Student: The target is an anti-sigma factor antagonist from Streptomyces, and the site is a largely helical surface with adjoining loops.

Target sequence: MFSIEVRSTAPASVLVVRGELDFDSVVQLDEAAARLLDEADGQGALVVVDCTALDFCDSSGIGCFVRIYQRLAAHGGELRLAAVPATVARAFSLTGLDQAIGVHGTMEAALASGSGGHGSDSGGSAPSASLSAER

Starting nanobody: EVQLVESGGGVVQPGRSLRLSCAASGFTISGYLMHWVRQAPGKGLEWIGWILEDGLKLYNPSLKSLVTISRDDSTNTLYLQMNSLRAEDTAIYYCARTVFGRSGDVYTYWGKGTLVTVSS

The two are predicted to dock like this:
């Protein structure tokens, strides 16, 4: 089961996500982000996704984050992800999501003024582990 | 059986362009997240970018002005176009397919790779 809670915390809007982000649930996140963009009324919006309770993310979920990121950037805004659990962090690292979108270890770091967008990406490049048994 | 076979590598001069191909068999590439990844001599893996089932793409920010990923569903083939090649682009280039497991496991199926050497 997937759910979203929207919070306003200056200077950001926060989307607290819970459960599994997949083909069936991505519409909820996309719509929540769209509403935040509409509320920004053409101004740049800072949106932070609190991933603490995110249990699963597949290609549909990754695509959803990327679409939101691109839409925010097109309107002068920014998407940040925070507190990604280890179970999901591997998917982000293997798909390079954490190199394209700011990923922060904590909500506190994500809400701080923007200096940490790349420096907290301890994953850096693609993961060092062999990515499959096949070469 | 799932197979990915990269081709199009070779020796090229700096400043030139090169298109790599990845022929897929045993599955339909439009049903999966498909990647390009490279590994330079003595270095770790570097993510280049991916294309999703619906055509959405994402690139490594340091490379996005130099590369384009495309897919031809009629030939089940993934492509990487690289422009303005530099010596630092010398690497083995791999295409890959990612599968996500419910327990948090992520499986990536790799091709054998194709070597690109950028040298005068």
């Amino acid at each position: 089961m997937f759910s979203i809670e929207v919070r306003s915390t200056a200077p950001a809007s926060v989307l607290v996500v819970r459960g599994e982000l997949d083909f069936d649930s991505v519409v909820q996140l996309d719509e929540a982000a769209a509403r935040l963009l509409d509320e920004a009324d053409g101004q740049g919006a800072l949106v932070v996704v609190d991933c603490t309770a995110l249990d699963f993310c597949d290609s549909s979920g990754i695509g959803c984050f990327v679409r939101i990121y691109q839409r925010l950037a097109a309107h002068g805004g920014e998407l940040r992800l925070a507190a990604v659990p280890a179970t999901v962090a591997r998917a982000f690292s293997l798909t390079g999501l954490d190199q394209a979108i700011g990923v922060h270890g904590t909500m506190e770091a994500a809400l701080a003024s923007g200096s940490g967008g790349h420096g907290s990406d301890s994953g850096g490049s693609a993961p060092s582990a062999s990515l499959s048994a096949e070469r | 059986e799932v197979q990915l076979v990269e081709s199009g590598g070779g020796v090229v001069q700096p400043g030139r362009s090169l298109r790599l191909s990845c022929a897929a068999s045993g599955f339909t590439i439009s049903g999966y997240l498909m990647h390009w990844v490279r590994q330079a001599p003595g270095k770790g893996l570097e993510w280049i970018g991916w294309i999703l089932e619906d055509g959405l793409k994402l690139y490594n920010p340091s490379l996005k002005s130099l590369v384009t990923i495309s897919r031809d569903d009629s030939t089940n083939t993934l492509y990487l176009q690289m422009n303005s090649l530099r010596a630092e682009d010398t690497a083995i280039y791999y295409c890959a397919r990612t599968v996500f497991g419910r327990s948090g496991d992520v499986y990536t199926y790799w091709g054998k790779g194709t070597l690109v050497t950028v040298s005068s």

How do they meet?

Tutor: All structures and binding effects here are inferred by computation, not observed. Numbering runs sequentially along each chain. The binder's CDR2 covers target Ile62, Val66 and Arg67, CDR1 touches Ser59 and Thr95, and CDR3 extends from target Phe56 across to Leu94. Framework residues meet target Gln99.

Student: What does the mutation L58F do?

Tutor: Computed binding goes up, making this candidate the working design. In CDR2, leucine touches target Val66 and Ala100; phenylalanine also reaches Tyr69 and Leu97 as the pose shifts. The larger ring probably fills this hydrophobic patch better.

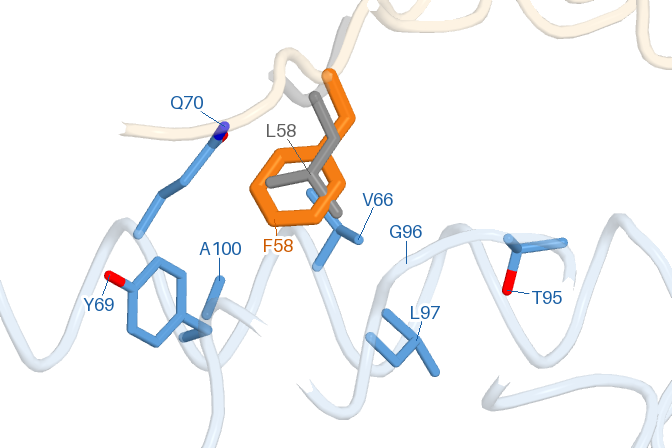
L58F near target Val66, Tyr69, Leu97 and Ala100, with the old side chain gray, the new one orange and target residues blue. The close-ups each come from a single predicted structure, whose polar contacts are dashed; the text goes by what most predictions agree on, which may be fewer bonds.

Student: And adding L56D/V106D?

Tutor: That candidate ranks lower. In CDR2, Leu56 lies against target Gly63, Val66 and Arg67, whereas aspartate only grazes Arg67. In CDR3, position 106 trades packing against target Arg90, Ala91 and Leu94 for a backbone hydrogen bond to Arg90, and the binder shifts. Lost nonpolar contact at either position could be responsible.

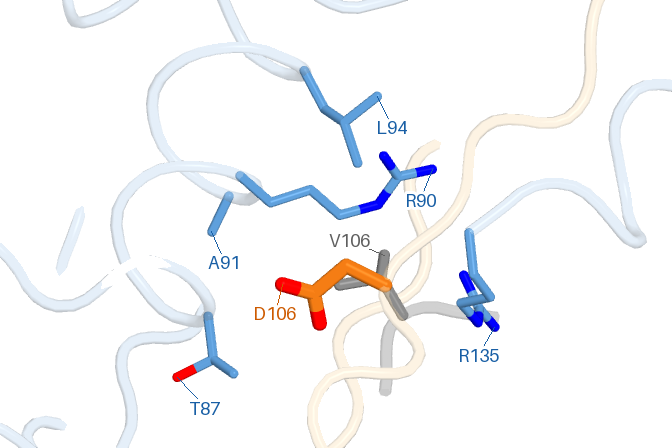
V106D beside target Arg90, Ala91 and Leu94.

Student: What about W50P/E53D?

Tutor: The modelled interface deteriorates sharply. Binder Trp50 covers target Ile62, Val66 and Thr95 and hydrogen-bonds to the Thr95 backbone. Proline, in a shifted pose, touches Thr95 and Leu97 but cannot donate that bond. Binder Asp53 keeps glutamate's hydrogen bond to target Ser59, so losing tryptophan is the likelier cause, though it is not isolated.

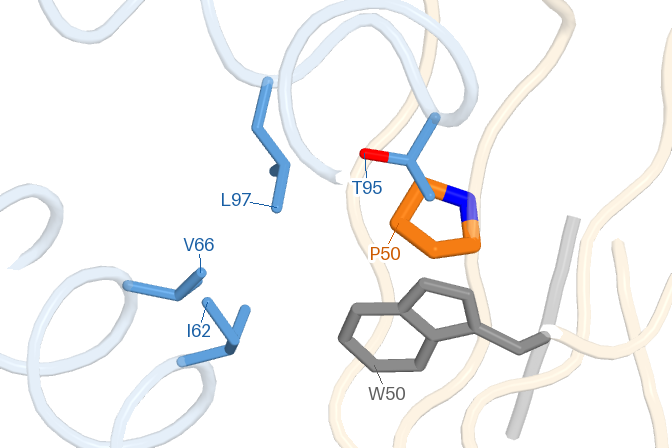
W50P among target Ile62, Val66, Thr95 and Leu97.

Student: How does L56V/F100H fare?

Tutor: It ranks far lower. Binder Phe100, in CDR3, normally rests against target Asp58, Ser59, Ala91 and Thr95. A more polar ring there, or a shorter side chain at 56, might weaken packing, but the binder cannot be placed reliably, so its new contacts are unknown.

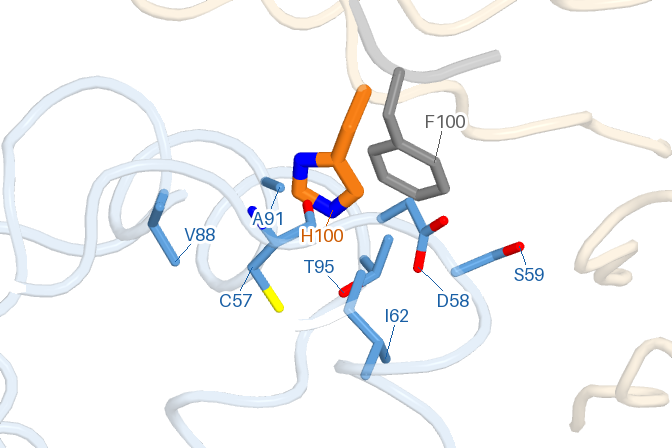
F100H with target Asp58, Ser59, Ala91 and Thr95.

Student: What happens with R102D?

Tutor: Computed binding is about level, and the working design stays. Arg102 in CDR3 forms salt bridges with target Glu20 and Asp22 and leans on Phe56; aspartate merely brushes Phe56. Those bridges apparently add little, perhaps because water competes for the charges.

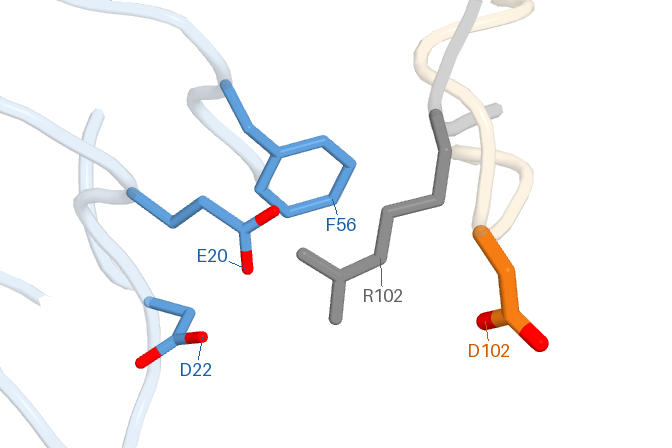
R102D near target Glu20, Asp22 and Phe56.

Student: And L33K, in CDR1?

Tutor: It is predicted to destabilize the complex greatly. Leucine sits against target Ser59, while the lysine candidate has no dependable placement. The cost of burying a charge is one possible explanation.

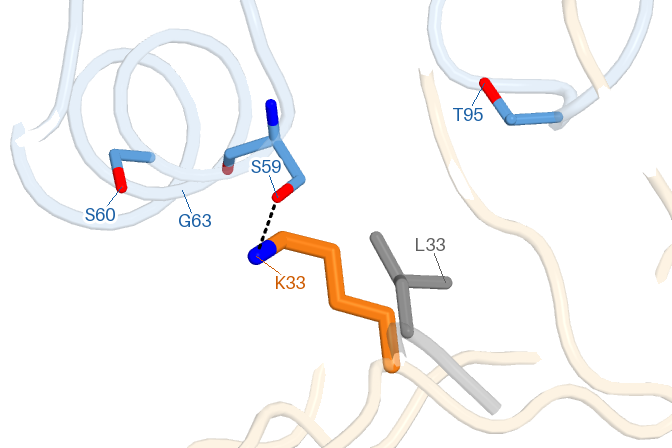
L33K near target Ser59, Ser60, Gly63 and Thr95.

Student: What does L56R do?

Tutor: Computed binding goes down steeply. Arginine loses leucine's contacts with target Gly63 and Val66 and puts a positive charge against target Arg67. Binder Asp54 also loses its salt bridge to Arg67. Repulsion and poorer packing probably both contribute.

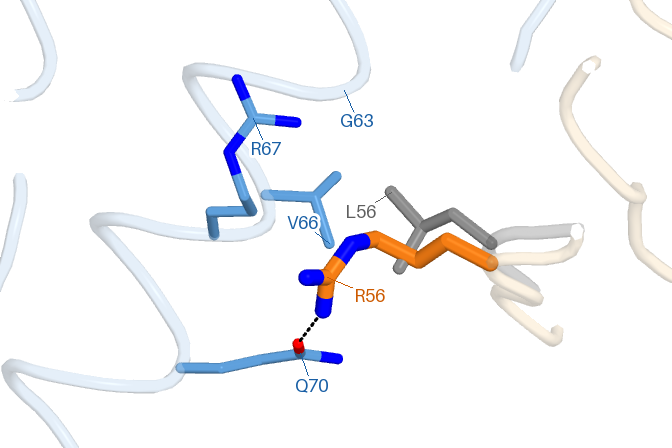
L56R beside target Gly63, Val66, Arg67 and Gln70.

Student: How about D54S?

Tutor: This candidate ranks lower. Serine makes no lasting target contact, whereas aspartate pairs with target Arg67. Unlike the bridges from binder Arg102, this CDR2 salt bridge seems to matter.

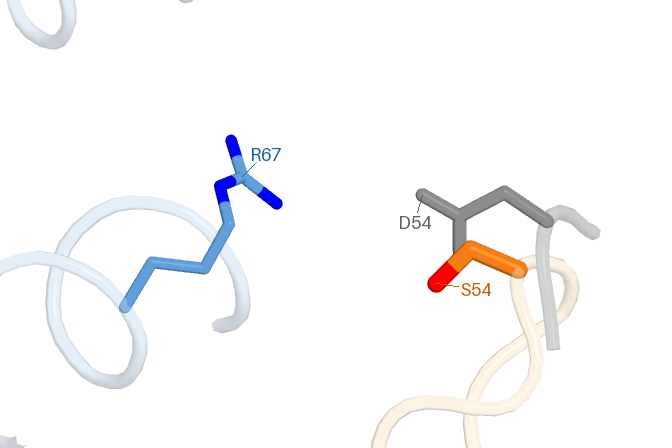
D54S with target Arg67.

Student: And L56H/S103H?

Tutor: The modelled interface deteriorates badly. Binder His56 retains contact with target Arg67 but not Gly63 or Val66. In CDR3, His103 skims target Thr87, where serine has no stable contact. The effects are not separated, but the pattern again suggests that leucine fits position 56 particularly well.

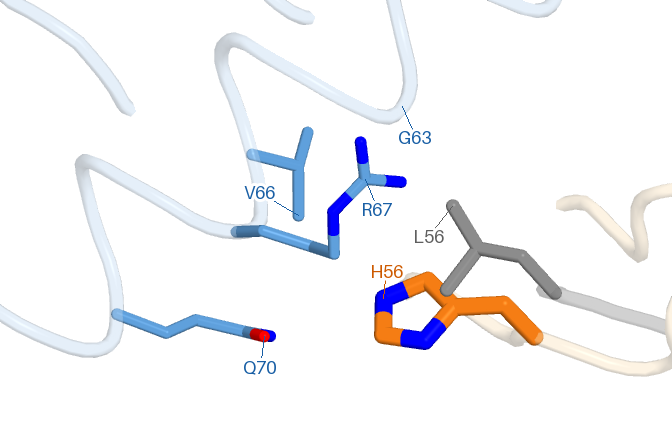
L56H beside target Gly63, Val66, Arg67 and Gln70.

Student: What comes of F58M/F100W?

Tutor: Computed binding goes down. Binder Met58 lacks phenylalanine's contact with target Tyr69. Binder Trp100 gains target Phe56 and a hydrogen bond to the Cys57 backbone but gives up Thr95, and binder Arg102 loses its salt bridges. Either mutation may be responsible; a new hydrogen bond does not guarantee a net gain.

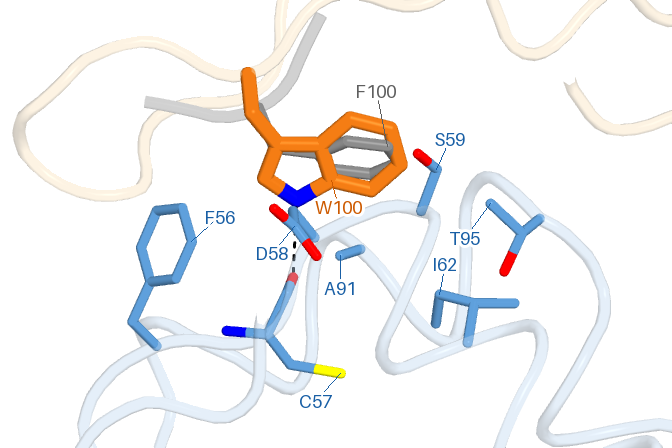
F100W among target Phe56, Cys57, Asp58, Ser59 and Ala91.

Student: What about T108N, in CDR3?

Tutor: It ranks higher and joins L58F in the working design. Threonine has no persistent contact, and asparagine only lightly touches target Leu94 and Glu134, which explains little. Elsewhere, binder Gly104 gains a backbone-to-backbone hydrogen bond with target Thr87, and binder Phe100 reaches target Ile62, although some other contacts lapse. The benefit may come from how the loop settles.

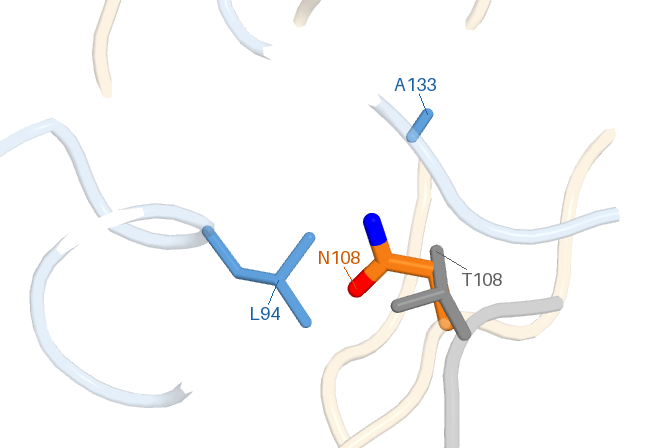
T108N near target Leu94 and Ala133.

Student: How does F100A/R102F compare?

Tutor: It is predicted to destabilize the complex severely. Alanine just grazes target Cys57 and Asp58, abandoning the ring's packing against Ser59, Ile62, Ala91 and Thr95. Binder Phe102 loses arginine's contacts with target Glu20 and Phe56. Since position 102 tolerates aspartate, the missing ring at 100 is the stronger suspect, though this pair cannot prove it.

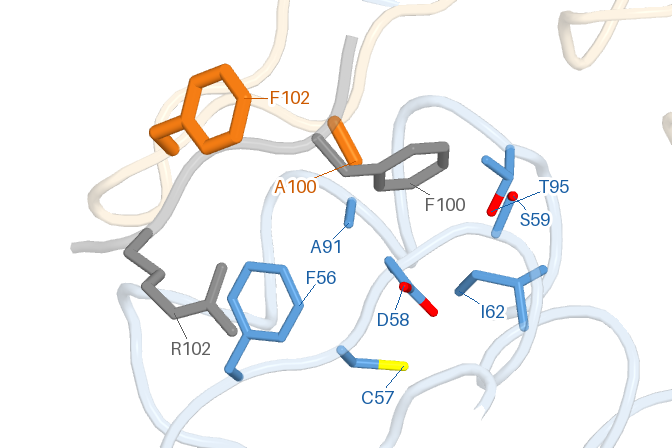
F100A/R102F with target Phe56, Asp58, Ser59, Ile62 and Thr95.

Student: And G55E?

Tutor: The ranking is essentially unchanged, so glycine stays. Neither residue at this CDR2 position engages the target consistently. Binder Lys57 gains a backbone hydrogen bond to target Gln70 while binder Glu53 loses its bond to target Ser59, possibly an even trade.

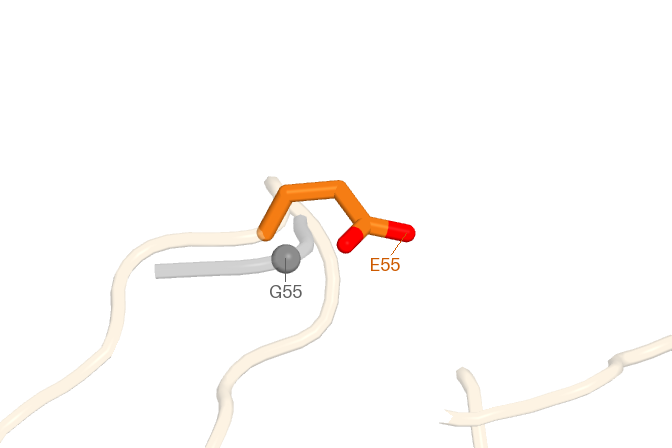
G55E, with no target residue close enough to draw.

Student: What does L33I/L52N do?

Tutor: The modelled interface improves, and both mutations enter the working design. Binder Ile33 keeps target Ser59 and adds Ile62, while position 52 leaves Ser59 and lightly meets Gly63. Binder Asn108 now nestles against target Leu94 and hydrogen-bonds to its backbone, and the binder's Lys57 backbone bonds to target Gln70. Meanwhile, binder Phe100 loses target Ala91 and Thr95, and binder Arg102 loses target Glu20. Isoleucine's branching may suit the site, but neither mutation can take sole credit.

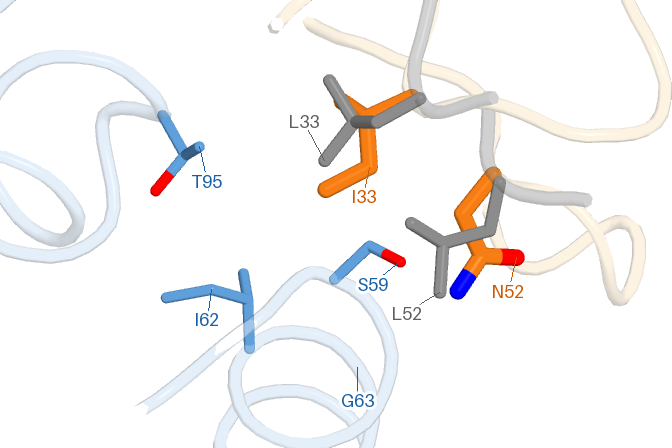
L33I/L52N near target Ser59, Ile62, Gly63 and Thr95.

Student: And R102G?

Tutor: Computed binding holds about steady, so the mutation is not kept. Arginine by now only brushes target Phe56, and glycine makes no regular contact, so there seems little to lose.

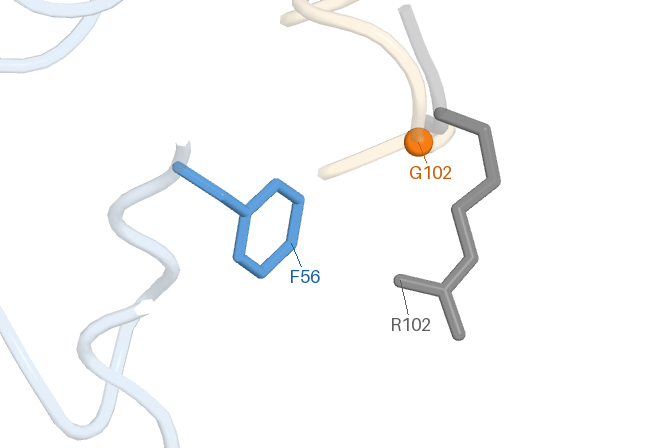
R102G beside target Phe56.

Student: Which design is best overall?

Tutor: The one carrying L33I/L52N/L58F/T108N, which ranks far higher than the start and has a confidently predicted interface.

Its sequence: EVQLVESGGGVVQPGRSLRLSCAASGFTISGYIMHWVRQAPGKGLEWIGWINEDGLKFYNPSLKSLVTISRDDSTNTLYLQMNSLRAEDTAIYYCARTVFGRSGDVYNYWGKGTLVTVSS

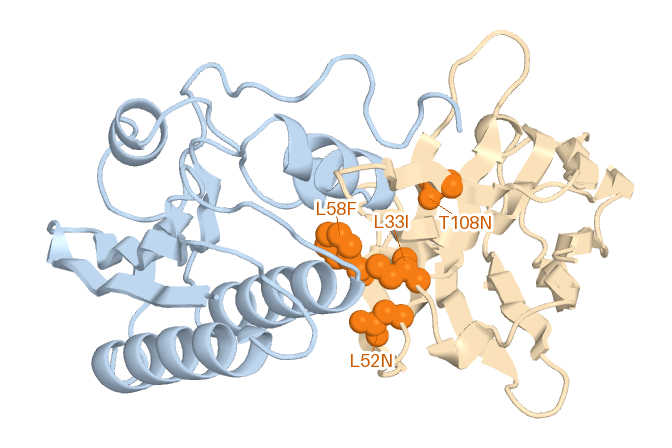
The final complex, with the target pale blue, the binder pale orange and side chains that differ from the start as orange spheres.

Student: What does this target want from a binder?

Tutor: The predictions favor hydrophobic cover over target Ile62, Val66 and their neighbors, with aromatic rings at binder Trp50, Phe58 and Phe100 and aliphatic side chains at Ile33 and Leu56. Around that core, they favor binder Asp54 opposite target Arg67, and binder Asn108 and probably Val106 beside target Leu94. The cases for Ile33, Trp50, Phe100, Val106 and the retained Asn52 rest on paired mutations, so they are less certain. Binder positions 55 and 102 look tolerant.

The predictions argue against lysine at 33, a positive charge facing target Arg67, removing the acid at 54, and swapping the core's well-fitted hydrophobic side chains for smaller or more polar ones.